# Nanobody substitutions against an ABM domain-containing protein

The target is a bacterial ABM domain-containing protein.

Target sequence: MVGGLKVILVKAGHEQEFERLFGELRETMREREPGCLLYALLRSQTNSRSYIVQEQYRDQASLDAHETSEHGKIYFPKIRAVLESITVEYFDVVIS

Starting nanobody, numbered sequentially along the chain: EVQLVESGGGLVQAGGSLRLSCVASGIILSLSPNAWYRQPPGNERDWVATIKGRSTSYADSVKGRFTVSRDNAKNTLYLQMNSLEPEDTATYYCWDFGRWIWGQGTLVTVSS

Predicted structure:
């Protein structure tokens, strides 16, 4: 099981567009990525441009499928274009 | 500091060839899938090609004409573009899936 964390700062004025794009990606993932166990968007309670994405995948093959997905080819560049910054890290799930 | 720097773009006549390079620093390209995207003038950024390990895949519009490759010793991603068409005119960006980053891009203009 693979965990992931994205820490995101959205460009000023692009928060609603970011949330719309993320929602479209998430609905597509619900249909096409059975190996994705968690893909949740959290907004900071103190900075409305700051977000976290919490991710969990069944195995490395499921993460690889997400990263190279047909829907990712469309949505990943659109989402990245509205971000000021992003950091990404993946983890082994030790206790769940 | 993580950077991707694209280069090798320019003006080329239809039917010609061009090789793009993307040099990475602060990350190891081979640890994640890497891709080329392109943005035609006035249009959205479109996927072109992906490399993951030894596996490659291509958009239908470039199959047979474009080849993606990576030199792991130089930490560099390449795009060999042959039989170029005016429709290939775009700014080309390399992308690292693990870090969600691309560079500033390199412009390719194909004249008829």
């Amino acid at each position: 099981m693979v965990g992931g964390l994205k820490v995101i700062l959205v460009k000023a004025g692009h928060e609603q567009e970011f949330e719309r794009l993320f929602g479209e990606l998430r609905e597509t993932m619900r249909e096409r990525e059975p190996g994705c166990l968690l893909y949740a968007l959290l907004r900071s309670q103190t900075n409305s441009r700051s977000y976290i994405v919490q991710e969990q995948y069944r195995d490395q093959a499921s993460l690889d499928a997400h990263e190279t997905s047909e829907h990712g080819k469309i949505y990943f560049p659109k989402i990245r274009a509205v971000l000021e910054s992003i950091t990404v890290e993946y983890f082994d799930v030790v206790i769940s | 500091e993580v950077q991707l720097v694209e280069s090798g773009g320019g003006l080329v006549q239809a039917g010609g060839s061009l090789r793009l390079s993307c040099v990475a620093s602060g990350i190891i390209l081979s640890l994640s899938p890497n891709a080329w995207y392109r943005q035609p003038p006035g249009n959205e950024r479109d996927w072109v090609a992906t490399i993951k390990g030894r596996s490659t895949s291509y958009a239908d519009s470039v199959k047979g004409r474009f080849t993606v490759s990576r030199d792991n010793a130089k930490n560099t991603l390449y795009l060999q573009m042959n039989s170029l068409e005016p429709e290939d005119t775009a700014t080309y960006y390399c992308w690292d899936f693990g870090r969600w980053i691309w560079g500033q891009g390199t412009l390719v203009t194909v004249s008829s």

All structures and outcomes here are computational predictions, not laboratory measurements.

## Round 1: P33A/S57T/R99K

In the starting binder, P33 in CDR1 rests against the target's helical E67 and T68. S57 in CDR2 grazes target K73, and R99 in CDR3 grazes the target's strand residues I86 and V88. Placed in this design, P33A/S57T/R99K seems favorable to binding in the prediction, and the variant becomes the reference, the design to beat.

A33 makes a backbone hydrogen bond to E67, plausibly because alanine has the amide hydrogen that proline lacks. K99 hydrogen-bonds to the V88 backbone, binder K52 gains a salt bridge to E67, and T57 still only brushes K73. The credit cannot be divided among the three.

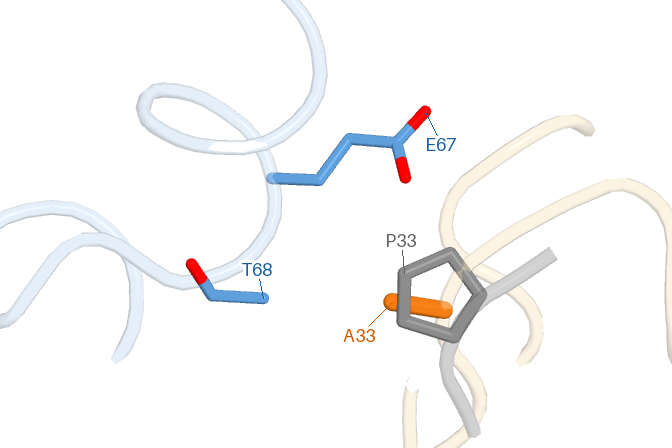
P33A beside target E67 and T68, with the old side chain gray, the new one orange and target residues blue. Dashes in these pictures mark polar contacts in a single prediction; the text goes by what most predictions agree on, which may be fewer bonds.

## Round 2: A33G/G98S

Binder A33 holds target E67, while G98 in CDR3 only skims target V88 and Y90. On this prediction, A33G/G98S would make binding weaker, so the reference stays.

G33 has no lasting contact, and S98 adds only a faint touch of E67. Alanine's methyl group may help keep the loop seated, though replacing G98 could also contribute.

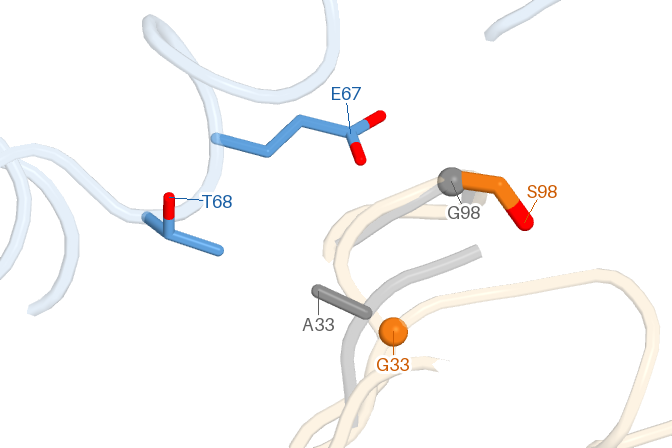
G98S and A33G with target E67 and T68.

## Round 3: L31S/A33P/K99R

Binder L31 in CDR1 has no regular target contact, while A33 and K99 hydrogen-bond to target E67 and V88. With L31S/A33P/K99R, the result is a predicted looser binder than the reference.

S31 remains uninvolved. Restoring proline and arginine removes both hydrogen bonds, along with the bridge from binder K52 to E67. This suggests those interactions mattered in round 1, although L31S clouds the comparison.

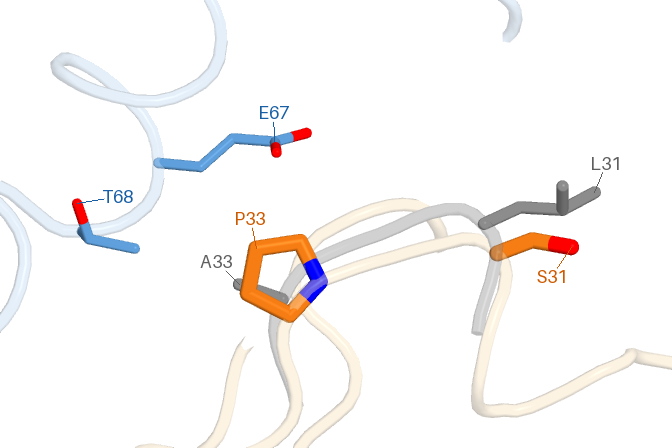
A33P and L31S with target E67 and T68.

## Round 4: K52G/F97R/K99N

Binder K52 in CDR2 pairs with target D64 and E67 and touches T68. F97 in CDR3 lies against target E67 and F76, and K99 reaches the V88 backbone. Predicted affinity following K52G/F97R/K99N turns out much lower.

R97 forms a salt bridge with E67 and meets Y90, but G52 and N99 retain little or no contact. The binder shifts, separating its Y37, W47 and W95 from target P77, K73 and R80, respectively. One new charge pair apparently cannot repay so many losses.

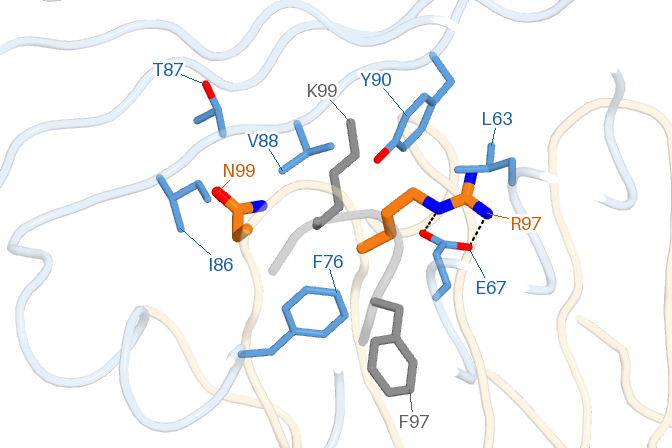
F97R and K99N with target L63, E67, F76, I86, T87, V88 and Y90.

## Round 5: S32H

Binder S32 in CDR1 makes only glancing contact with target E67. In our computational screen, S32H is predicted to strengthen binding, and it joins the reference.

H32 hydrogen-bonds to E67 and sits against both E67 and target Y90. Its ring offers a donor for the carboxylate and a flat surface for the tyrosine, which likely outweighs the lost bridge between binder K52 and E67.

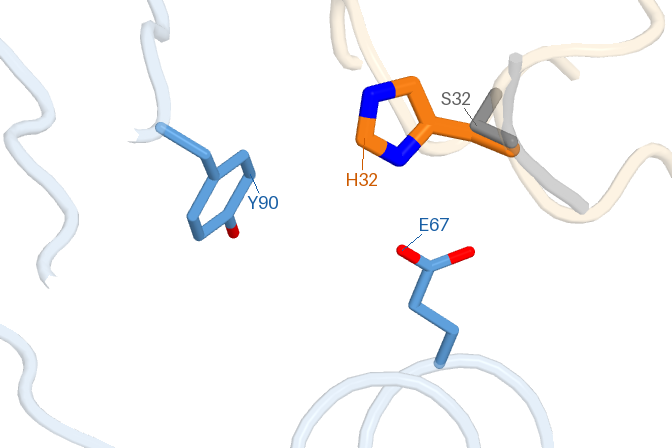
S32H with target E67 and Y90.

## Round 6: A33D/T50I/T57R

Binder A33 bonds to target E67. In CDR2, T50 brushes target T68 and K73, and T57 brushes K73. Placed in the reference, A33D/T50I/T57R appears strongly unfavorable to modelled binding.

D33 puts a negative charge beside E67, the pose moves, and binder H32 loses its hold on E67 and Y90. I50 meets T68, while R57 only skims D64 and T68. Repulsion at position 33 is a plausible cause, but it is not tested alone.

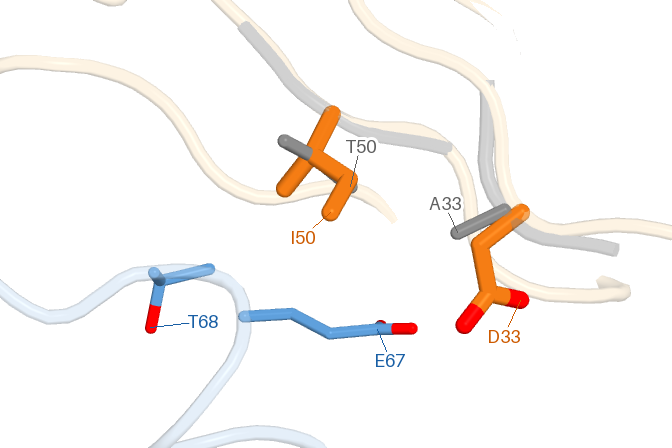
A33D and T50I with target E67 and T68, the old binder laid onto the new pose.

## Round 7: F97Y/G98P

Binder F97 now nestles among target H66, E67, F76 and Y90, with G98 just reaching V88. On this prediction, F97Y/G98P would make binding far weaker.

No reliable complex emerges, so there are no contacts to explain it. Proline may restrict a backbone that needs glycine's freedom, or the added hydroxyl may not fit.

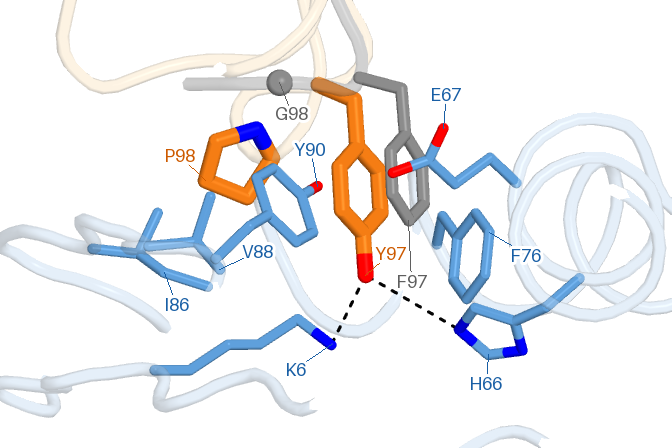
F97Y and G98P with target K6, H66, E67, F76, I86, V88 and Y90.

## Round 8: T57D/F97H

Binder T57 lightly touches target K73, and F97 contacts H66, E67, F76 and Y90. The T57D/F97H variant is a predicted tighter binder than the reference, and replaces it.

D57 forms a salt bridge with K73, despite lying near the target's like-charged E70. H97 keeps only the E67 and F76 contacts. The bridge is an appealing explanation, though a smaller, more polar ring beside E67 could also help.

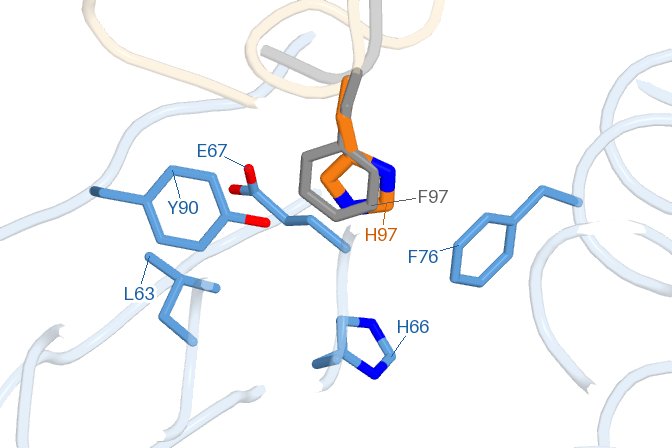
F97H with target L63, H66, E67, F76 and Y90.

## Round 9: H32Y/T50W/H97K

Binder H32 engages target E67 and Y90, T50 now leans on T68, and H97 touches E67 and F76. Computed affinity after H32Y/T50W/H97K comes out far lower.

Each replacement keeps those neighbors, but Y32 lacks the hydrogen bond to E67, and K97 brings positive charge near target K6. Both could hurt, as could the bulk of W50.

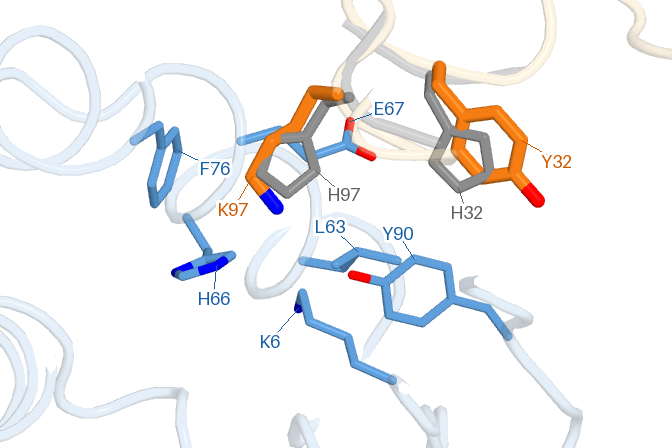
H97K and H32Y with target K6, L63, H66, E67, F76 and Y90.

## Round 10: H32S

Binder H32 hydrogen-bonds to target E67 and rests against Y90. Our screen predicts that H32S weakens binding.

Serine hardly reaches E67, and the returning bridge from binder K52 to E67 does not compensate. This mirrors round 5 and supports a contribution from histidine itself, which stays.

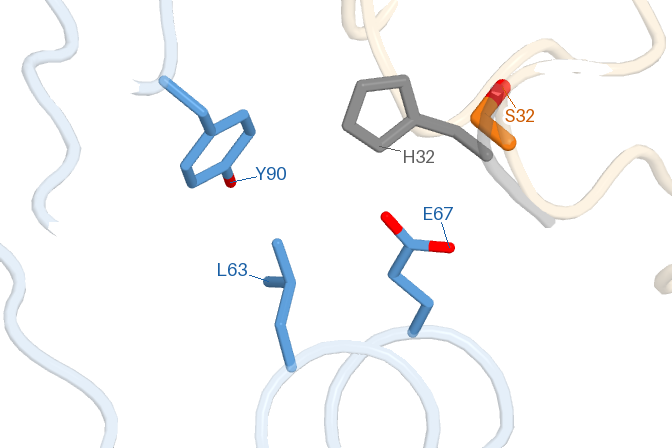
H32S with target L63, E67 and Y90.

## Round 11: A33F/T50R/W95E

Binder A33 and T50 adjoin target E67 and T68, while W95 in CDR3 lies against target R80. In the model, A33F/T50R/W95E seems highly unfavorable to binding.

The complex cannot be placed with confidence, leaving the cause open. Two small residues grow considerably, and glutamate, though opposite in charge to R80, gives up tryptophan's broad surface.

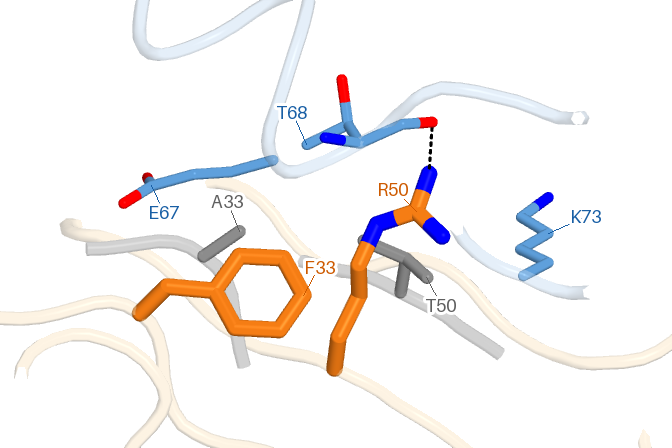
A33F and T50R with target E67, T68 and K73.

## Round 12: D57N/G98L

Binder D57 pairs with target K73 near E70, and G98 skims V88 and Y90. By this prediction, D57N/G98L would leave binding much weaker.

There is no dependable pose to inspect. Asparagine cannot form the salt bridge, and leucine may crowd the loop, but their effects cannot be separated.

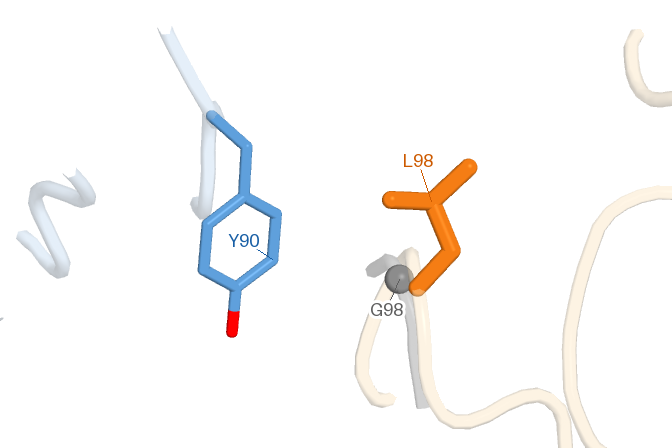
G98L with target Y90.

## Round 13: W95E/H97N/G98I

These CDR3 positions span the site, with binder W95 on target R80, H97 on E67 and F76, and G98 near V88 and Y90. W95E/H97N/G98I gives a far looser predicted binder than the reference.

Again the model finds no convincing arrangement. Losing two rings may matter. Every variant replacing G98 has also fared worse, although always with other substitutions present.

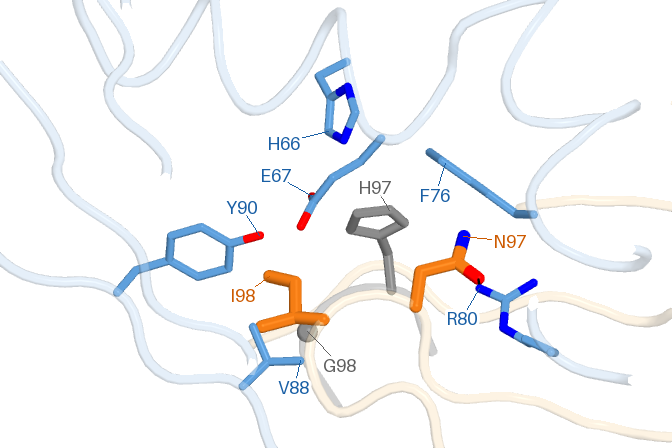
H97N and G98I with target H66, E67, F76, R80, V88 and Y90.

## Round 14: A33Y

Binder A33 sits against target E67 and bonds to it through the backbone. Predicted affinity following A33Y is sharply lower.

Y33 contacts E67 and T68, but the backbone bond disappears, as do binder H32's interactions with E67 and Y90. The large ring probably pushes CDR1 out of place, so one substitution costs two positions their grip.

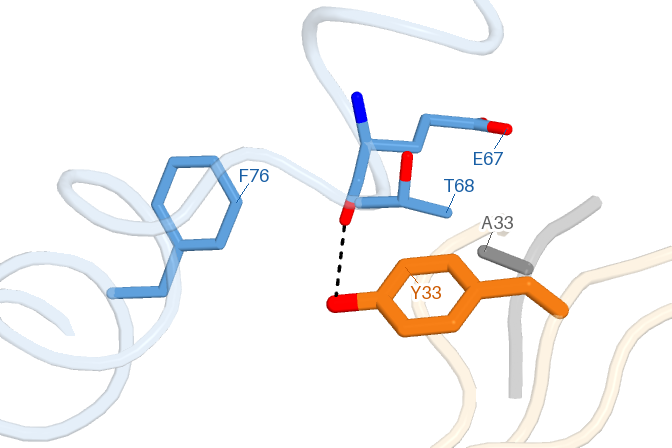
A33Y with target E67, T68 and F76.

## Round 15: D57P

Binder D57 bridges to target K73, close to E70. The screen predicts weaker binding with D57P.

P57 makes no sustained contact, and a new touch between binder K52 and target T68 does not make up for it. This fits a useful salt bridge, though proline could also disturb the backbone.

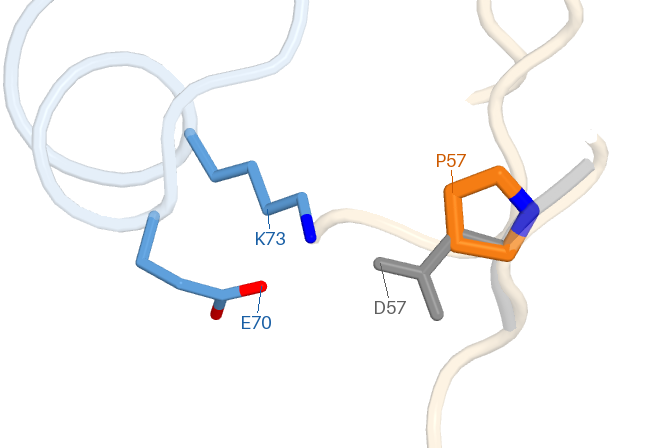
D57P with target E70 and K73.

## Round 16: H32Y/K52H

Binder H32 engages target E67 and Y90, and K52 forms a salt bridge with D64. Placed in the reference, H32Y/K52H looks unfavorable to predicted binding.

H52 hydrogen-bonds to D64 and E67 and touches T68, while binder H97 gains a hydrogen bond to Y90. Yet the D64 salt bridge and position 32's bond to E67 are gone. The lost interactions may simply be worth more than the new ones.

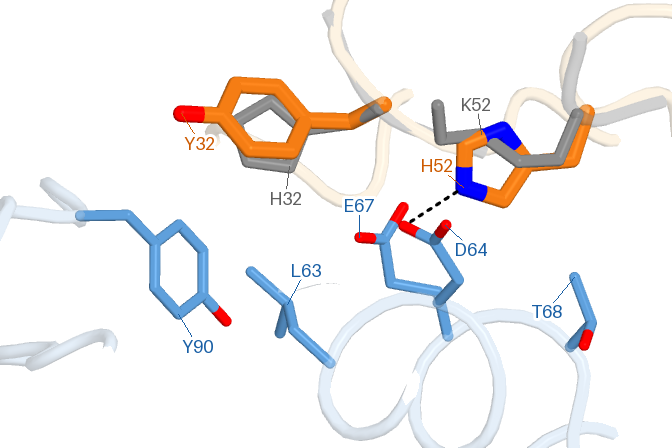
K52H and H32Y with target L63, D64, E67, T68 and Y90.

## What this target wants from a binder

The best design comes from round 8 and carries S32H/P33A/S57D/F97H/R99K. It has a confidently modelled interface and far better predicted binding than the start.

Final sequence: EVQLVESGGGLVQAGGSLRLSCVASGIILSLHANAWYRQPPGNERDWVATIKGRSTDYADSVKGRFTVSRDNAKNTLYLQMNSLEPEDTATYYCWDHGKWIWGQGTLVTVSS

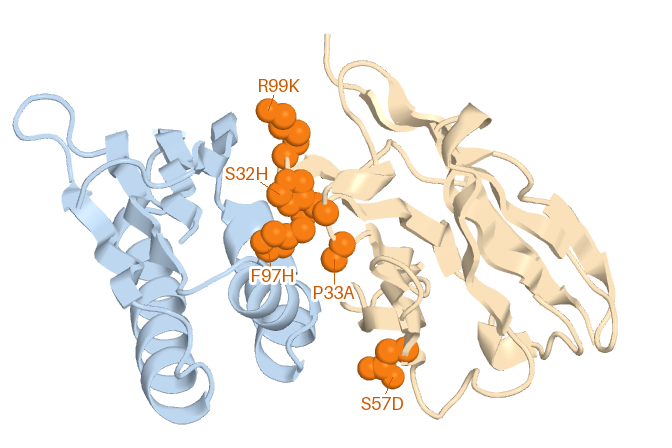
The final complex, with the target pale blue, the binder pale orange and side chains that differ from the start as orange spheres.

The predictions favor a close, hydrogen-bonded fit around target E67. Histidine at binder position 32 bonds to it while reaching Y90, and alanine at 33 offers a small side chain and a free backbone amide. In CDR2, they favor complementary charges: K52 for target D64 and D57 for target K73, with a modest T50 beside T68.

In CDR3, the favored design has a compact ring at 97 against target F76, glycine at 98, and K99 bonding to the V88 backbone, though none is tested alone. Binder W95 covers target R80, and W100 spans K6, F76, I79, R80, I86 and V88. Framework Y37 and W102 meet target P77, and W47 meets K73. These last four aromatics are never varied, so their importance is inferred from contacts only.

The predictions argue most directly against bulk at 33, serine at 32 and proline at 57. With less certainty, they also discourage an acid next to target E67, a lysine near target K6, large residues at 50, and replacing binder W95 or G98.